The starting design is a nanobody (VHH) modelled against a bacterial cupin type-2 domain-containing protein.

Target sequence: MKDNIFSNTPSLITGEIFSELLKCRNVVIQKIVSSDKPDHIIYNQPQDEWVILLQGKATLQLENNIINLTSGDYLFIPANTCHQVTKTSTNPYCIWLAVHINPED

Starting design: QVQLQESGGGLVQAGGSLRLSCAASGYTVSTNQNAWYRQAPGKEREFVAAIFTDGSTSYADSVKGRFTISRDNAKNTVYLQMNSLKPEDTAVYYCAAFLNEDGRRSQYWGQGTQVTVSS

Structure prediction before any mutation:
């Protein structure tokens, strides 16, 4: 089924909204919409993550590294790596696509 | 339904100790990420401590060496042991759960418990 990642983008005051786009085998693909008031949630997960910023500007802390992102930038976040979004833009809001890859057994 | 119920807050003298508890239901504490945040009047909510699925922990610089996050998997409960409390630690403390179901993220917050540290 065809869809558009920019369609039906919700408004939010704080934090982020996560929407599943696909779950296939050990892969989950999510749309993430960030407000301009990030939650400062530090994530550390068992999945490898590939993430692209499709719209907006953001700052991500990957362990001790500060990474500034503009639209079209992507990065790989290895499993068990602390990461946090520390800053996100207002106009436009940030829209991300994240791919989470679960460990295979 | 995911629910988080905090307890253990109260009034304590500077230099004292408190242990906060967060009883969780609707998810398994040991396989998800849990955290404590706090918010003082007129300030933004700030990170305090997190415990991750692999058992590793992270702390804000302002609480390192004084606070310890832990969990009791049998009771499905998360704790925050707070030692050497300072007036600056006065805040409402929130338990948080950050669920990751095969990459599907969601977040849940408790109602908060007040901690007041008097000089």
């Amino acid at each position: 089924m065809k869809d558009n990642i920019f369609s039906n983008t919700p408004s939010l005051i704080t934090g982020e909204i996560f929407s599943e786009l696909l779950k296939c085998r050990n892969v989950v693909i999510q749309k993430i919409v960030s407000s301009d008031k990030p939650d400062h949630i530090i994530y550390n997960q068992p999945q490898d993550e590939w993430v692209i910023l499709l719209q907006g500007k953001a700052t991500l802390q990957l362990e001790n590294n500060i990474i500034n992102l503009t639209s079209g930038d992507y990065l790989f976040i290895p499993a068990n790596t602390c990461h946090q979004v520390t800053k996100t833009s207002t106009n436009p809001y940030c829209i991300w696509l994240a791919v989470h890859i679960n460990p295979e057994d | 339904q995911v629910q988080l119920q905090e307890s253990g807050g109260g009034l304590v003298q500077a230099g004292g100790s408190l242990r906060l508890s967060c009883a969780a239901s609707g998810y398994t504490v040991s396989t998800n990420q849990n955290a404590w945040y706090r918010q003082a009047p007129g300030k933004e909510r700030e990170f305090v401590a997190a415990i991750f699925t692999d058992g590793s922990t992270s702390y804000a610089d302002s609480v390192k060496g004084r606070f310890t996050i832990s969990r009791d998997n049998a009771k499905n409960t998360v704790y925050l042991q707070m030692n050497s409390l300072k007036p600056e630690d006065t805040a409402v403390y929130y338990c948080a759960a950050f669920l990751n179901e095969d990459g599907r993220r969601s977040q849940y917050w408790g109602q908060g418990t007040q901690v007041t540290v008097s000089s």

All structures and binding effects described here come from computation, and none has been measured. Residues are numbered sequentially along each chain, not by an antibody scheme.

The binder leans heavily on CDR3. Its Arg105 lies against target Phe18 and Tyr43, hydrogen-bonds to Gln45, His83 and His100, and forms a salt bridge with Glu49. Nearby, binder Asn100 bonds to target Gln47, and binder Arg104 pairs with target Glu20. Binder Gln33, Tyr37, Phe47, Phe52, Phe98 and Gln107 gather along the target stretch from Asp39 to Asn44.

## Step 1: position 105

The CDR3 edit p.Arg105Tyr ranks worse than the starting design. The variant has no reliable pose, so its contacts are unknown. Tyrosine plausibly cannot reproduce arginine's spread of polar interactions. The starting design remains the current lead.

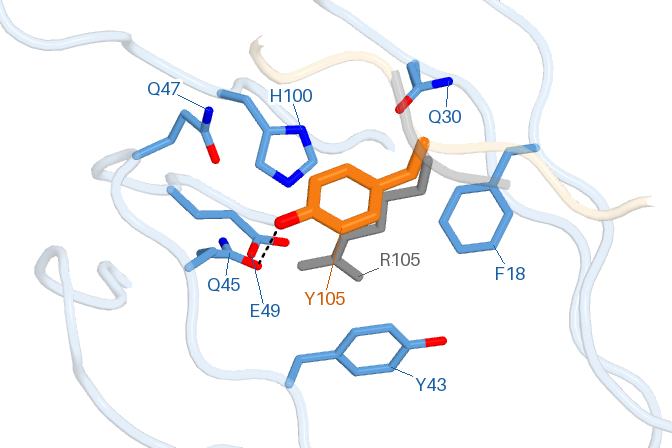
The edit p.Arg105Tyr, with the old side chain in gray, the new one in orange, and target residues including Phe18, Tyr43 and Glu49 in blue. These views use one predicted model apiece and draw its polar contacts as dashes; the description keeps to bonds found in a majority of the models.

## Step 2: position 52

In CDR2, p.Phe52Tyr is favored by the calculation and is carried forward. Phenylalanine touches target Ile42, Asn44 and Cys82, while tyrosine keeps only Ile42. Elsewhere, binder Glu44 gains a salt bridge to target Lys37, and binder Tyr37 moves its hydrogen bond from the backbone of target His40 to that of Asp39. Binder Gln33 and Phe47 give up contacts. The benefit may come from this wider resettling.

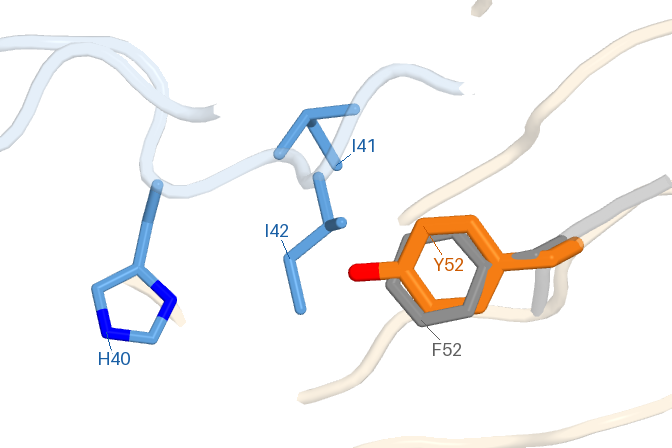
The edit p.Phe52Tyr beside target His40, Ile41 and Ile42, with the old binder laid onto the new pose.

## Step 3: position 52

The edit p.Tyr52Asn is expected to hurt, so tyrosine stays. The ring rests on target Ile42, which the short, polar asparagine only grazes. Binder Glu44 also trades packing on target Lys37 for Ile13. Poorer cover for the hydrophobic Ile42 is a likely cost.

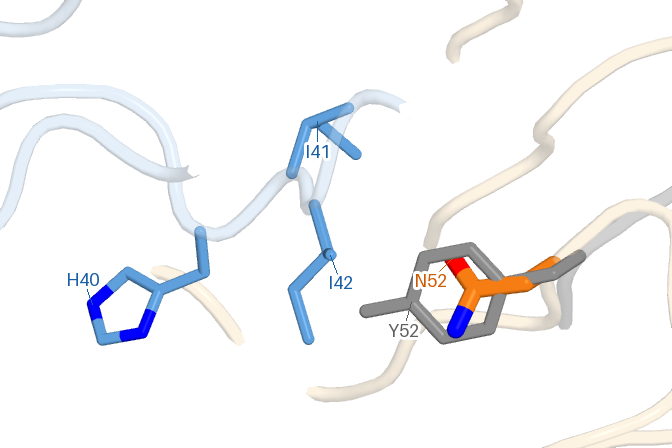
The edit p.Tyr52Asn near target His40, Ile41 and Ile42.

## Step 4: positions 35 and 52

Together, p.Ala35Phe in CDR1 and p.Tyr52Phe rank far worse than the current lead. Beforehand, Ala35 just reaches target Ile41 and Tyr52 rests on Ile42. Afterwards, the binder cannot be placed with confidence. A ring at 35 may crowd the interface, but the pair also undoes step 2, so the blame cannot be divided.

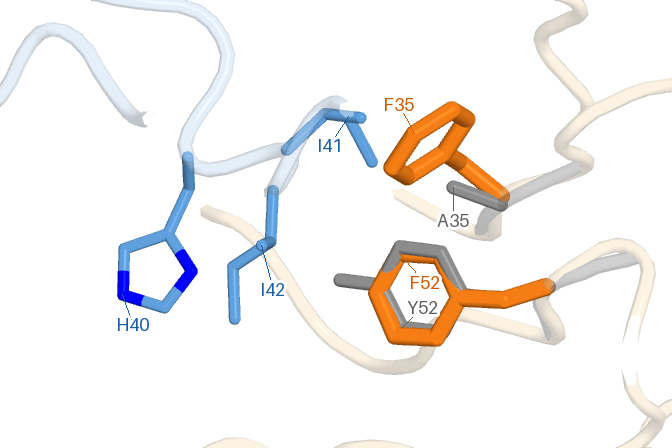
The edits p.Ala35Phe and p.Tyr52Phe near target His40, Ile41 and Ile42, with the variant laid onto the earlier pose.

## Step 5: position 103

The calculation strongly disfavors p.Gly103Phe in CDR3. Glycine hydrogen-bonds through its backbone to target His100, and the variant yields no dependable pose. The loop probably runs too close to the target here to house a ring comfortably.

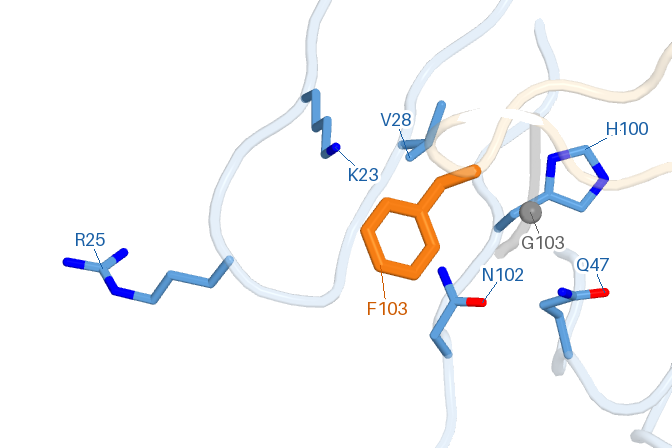
The edit p.Gly103Phe among target Val28, Gln47, His100 and Asn102.

## Step 6: position 100

Also in CDR3, p.Asn100Gln is predicted to be highly deleterious. Asparagine hydrogen-bonds to target Gln47, whereas the glutamine variant has no trustworthy placement. The two share an amide and differ by one methylene, which suggests that reach matters here.

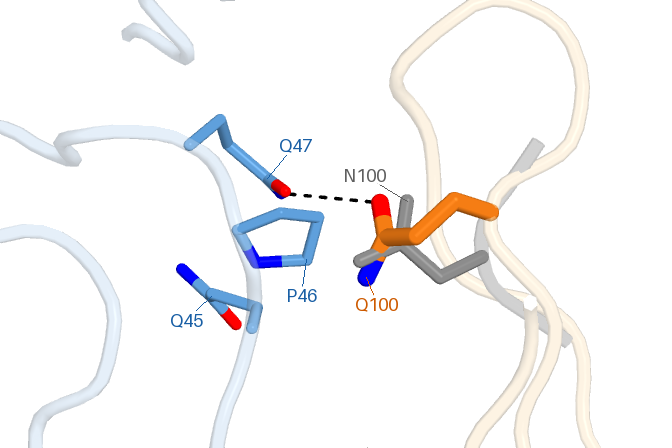
The edit p.Asn100Gln beside target Gln45, Pro46 and Gln47.

## Step 7: positions 50 and 103

Combining p.Ala50Trp in CDR2 with p.Gly103Met is expected to hurt greatly. In the current lead, Ala50 brushes target Ile41 and the Gly103 backbone bonds to target His100. The variant's pose is uncertain. Both edits add bulk close to the target, and either could be responsible.

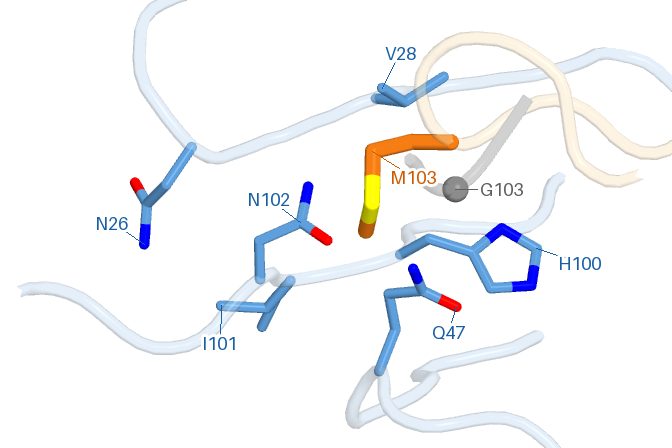
The edit p.Gly103Met near target Val28, His100 and Asn102, with the variant laid onto the earlier pose.

## Step 8: position 105

With p.Arg105Val, the design ranks far worse. In the current lead, arginine lies against target Phe18, Tyr43 and His100, bonds to Gln45, pairs with Glu49 and reaches Gln30 through its backbone. No convincing pose emerges for valine. Its short, branched side chain cannot hydrogen-bond, which probably suits this partly polar site badly.

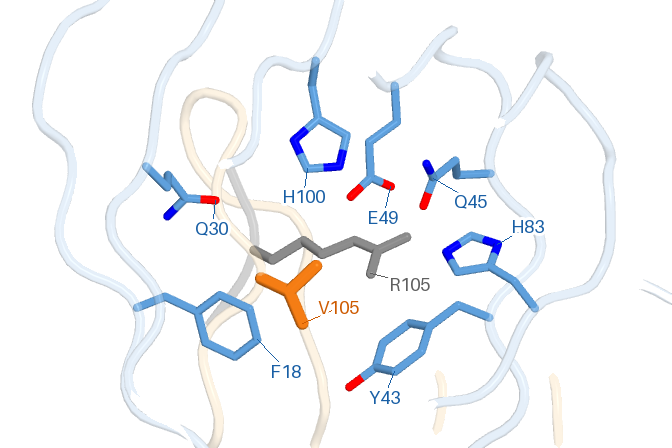
The edit p.Arg105Val among target Phe18, Tyr43, Gln45 and Glu49, with the variant laid onto the earlier pose.

## Step 9: positions 58 and 107

The pair p.Ser58Asp in CDR2 and p.Gln107Lys in CDR3 is predicted to be beneficial, and both join the current lead. Ser58 has no steady partner, while Asp58 hydrogen-bonds to target His40. Lys107 keeps glutamine's bond to the backbone of target Glu16, but its packing shifts from Glu16 and Phe18 to Asp39, where its positive charge forms a salt bridge. Either edit could supply the gain.

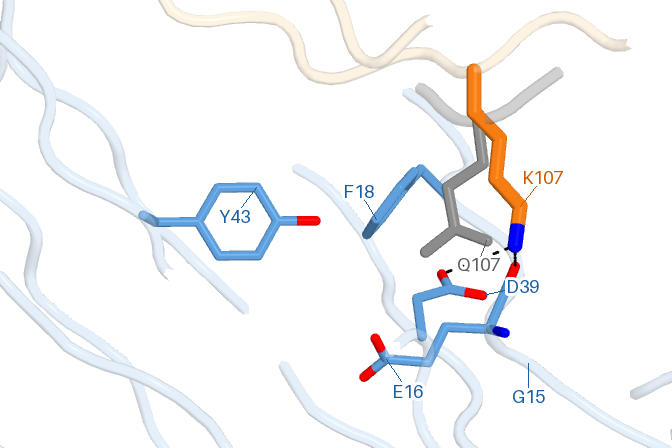
The edit p.Gln107Lys near target Glu16, Phe18 and Asp39.

## Step 10: position 35

The edit p.Ala35Asp is predicted to be severely damaging. Alanine's light touch on target Ile41 becomes an equally light one on His40. Binder Tyr37 loses its bond to the backbone of target Asp39, and Tyr52 loses one that it now makes to the backbone of Ile42. New contacts from binder Gln33 and Arg105 do not compensate. Aspartate's added size or charge may unsettle this patch.

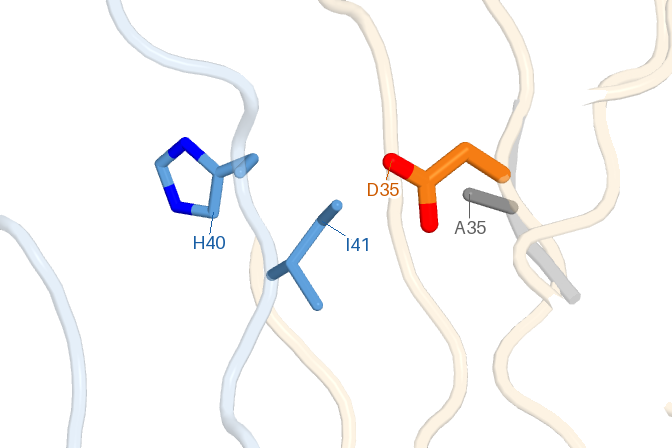
The edit p.Ala35Asp beside target His40 and Ile41.

## Step 11: position 100

The calculation disfavors p.Asn100His. The new histidine lies against target Gln45 and the target's own His100, hydrogen-bonding to the latter, but asparagine's bond to Gln47 is gone. Binder Arg104 also loses its packing against target Glu20. Taken with step 6, this suggests that the compact amide fits better than larger polar groups.

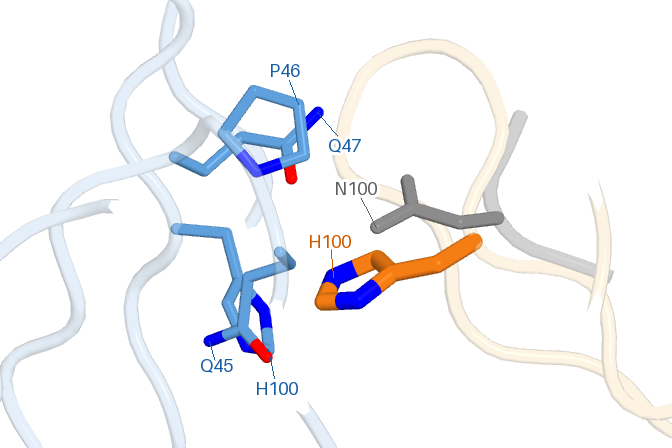
The edit p.Asn100His with target Gln45, Pro46, Gln47 and His100.

## Step 12: position 33

In CDR1, p.Gln33Ile is predicted to be advantageous and is kept. Glutamine's hydrogen bond to the backbone of target Ile42 gives way to isoleucine packing against Ile41. Matching one hydrophobic side chain with another appears to outweigh both that bond and the one binder Asp58 now loses to target His40.

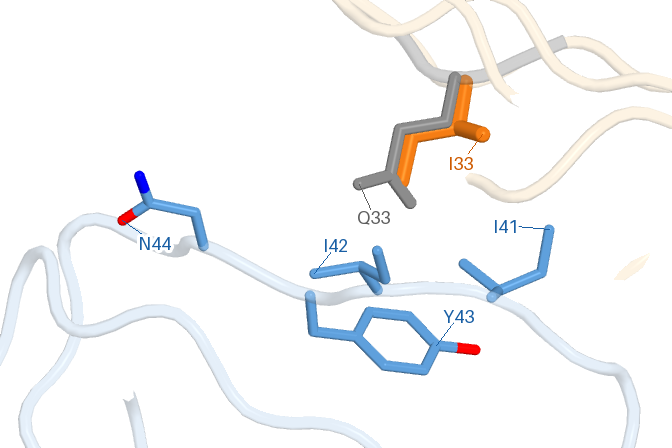
The edit p.Gln33Ile alongside target Ile41, Ile42, Tyr43 and Asn44.

## Step 13: position 103

Against the current lead, p.Gly103Trp ranks far worse. Tryptophan spreads over target Pro46, Gln47, Asn102 and Pro103, and its backbone bonds to Gln47 in place of His100. Meanwhile, binder Asp102 loses its backbone bond to target Asn102, and binder Arg105 comes away from target His100. Bulk seems to displace the loop, at a cost the added contacts cannot repay.

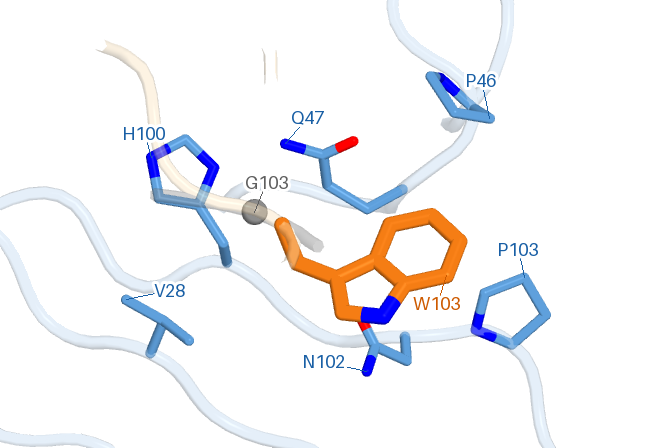
The edit p.Gly103Trp among target Pro46, Gln47, His100, Asn102 and Pro103.

## Step 14: position 105

The edit p.Arg105Asn is predicted to be roughly neutral, and the current lead keeps arginine. Asparagine retains the contacts with target Phe18, Gln30 and Gln45 but gives up Tyr43, His83, His100 and the Glu49 salt bridge. Binder Asn100 newly engages target Gln45, which may compensate. The salt bridge thus appears dispensable in this setting.

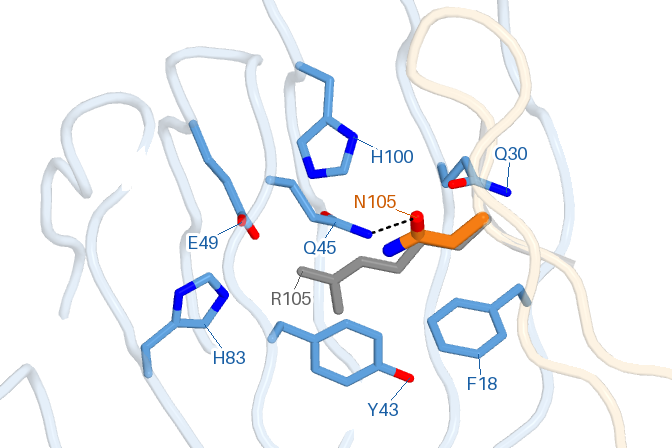
The edit p.Arg105Asn near target Phe18, Gln30, Gln45 and Glu49.

## Step 15: position 105

Made again, now in the current lead, p.Arg105Tyr is expected to hurt. Tyrosine preserves packing on target Phe18, Tyr43 and His100 and the bonds to Gln30 and Gln45, but loses His83 and Glu49. Asparagine loses those too without penalty, so the lost contacts alone do not explain the result.

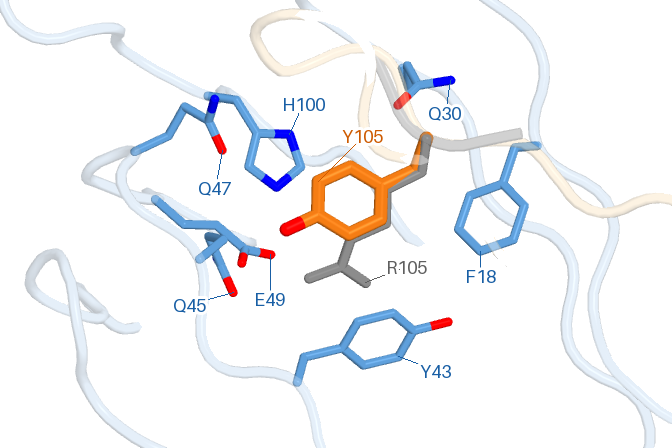
The edit p.Arg105Tyr among target Phe18, Tyr43, Gln45 and His100.

## Step 16: positions 102 and 105

The CDR3 pair p.Asp102Ser and p.Arg105Ala is disfavored by the calculation. Serine maintains the backbone bond to target Asn102. Alanine keeps only its contact with target Phe18 and its backbone bond to Gln30. The contacts point toward lost polar bonding at 105, although neither edit is tested alone.

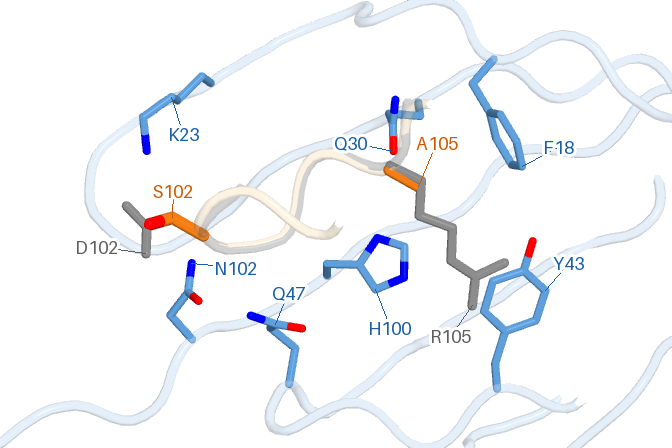
The edits p.Asp102Ser and p.Arg105Ala with target Phe18, Lys23, Gln30 and Asn102.

## Step 17: positions 52 and 98

A variant with p.Tyr52Leu and, in CDR3, p.Phe98Tyr ranks worse. Leucine only skims target Ile42, lacking tyrosine's packing and hydrogen bond there. Tyr98 keeps phenylalanine's packing on target Asp39 and Ile41 and adds a bond to Asp39. However, binder Tyr37 loses its bond to that residue and Lys107 its packing there. Either edit may account for the decline, which comes despite new polar contacts with target His40 and Glu16.

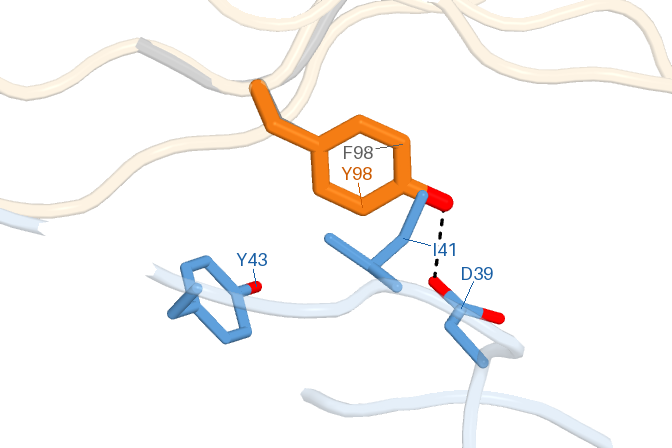
The edit p.Phe98Tyr beside target Asp39, Ile41 and Tyr43.

## What the predictions favor

The best design is that of step 12. It carries p.Gln33Ile, p.Phe52Tyr, p.Ser58Asp and p.Gln107Lys, ranks far better than the start, and has a confidently predicted interface.

Final design: QVQLQESGGGLVQAGGSLRLSCAASGYTVSTNINAWYRQAPGKEREFVAAIYTDGSTDYADSVKGRFTISRDNAKNTVYLQMNSLKPEDTAVYYCAAFLNEDGRRSKYWGQGTQVTVSS

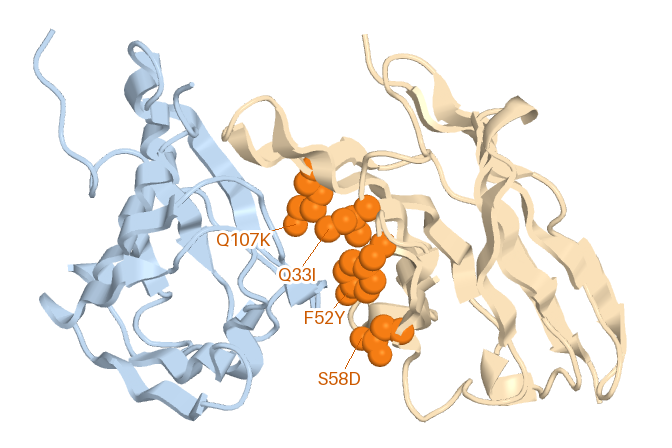
The whole final complex, with the target in pale blue, the binder in pale orange, and side chains that differ from the start as orange spheres.

Along target Asp39 to Ile42, the predictions favor hydrophobic cover combined with hydrogen bonds to the backbone. Binder Ile33 and Phe98 cover Ile41, Tyr52 both covers and bonds to Ile42, and Tyr37 bonds to Asp39. Complementary charges accompany this patch: binder Lys107, Glu44 and Arg104 meet target Asp39, Lys37 and Glu20, respectively, though none is tested alone. Binder Asp58 ends without a steady contact, so its value is uncertain.

In CDR3, the predictions favor a compact asparagine at 100, facing target Gln47, and glycine at 103, beside target His100. Position 105 does best with arginine or asparagine, both polar and able to bond to target Gln45, while tyrosine and especially valine fare worse.

The changes to avoid are bulk at binder 103, larger side chains at 100, aspartate at 35 and asparagine at 52. Large rings at 35 and 50 are also suspect, although they appear only in paired edits. Against this target, extra contacts are not expected to help when they disturb the close fit of CDR3.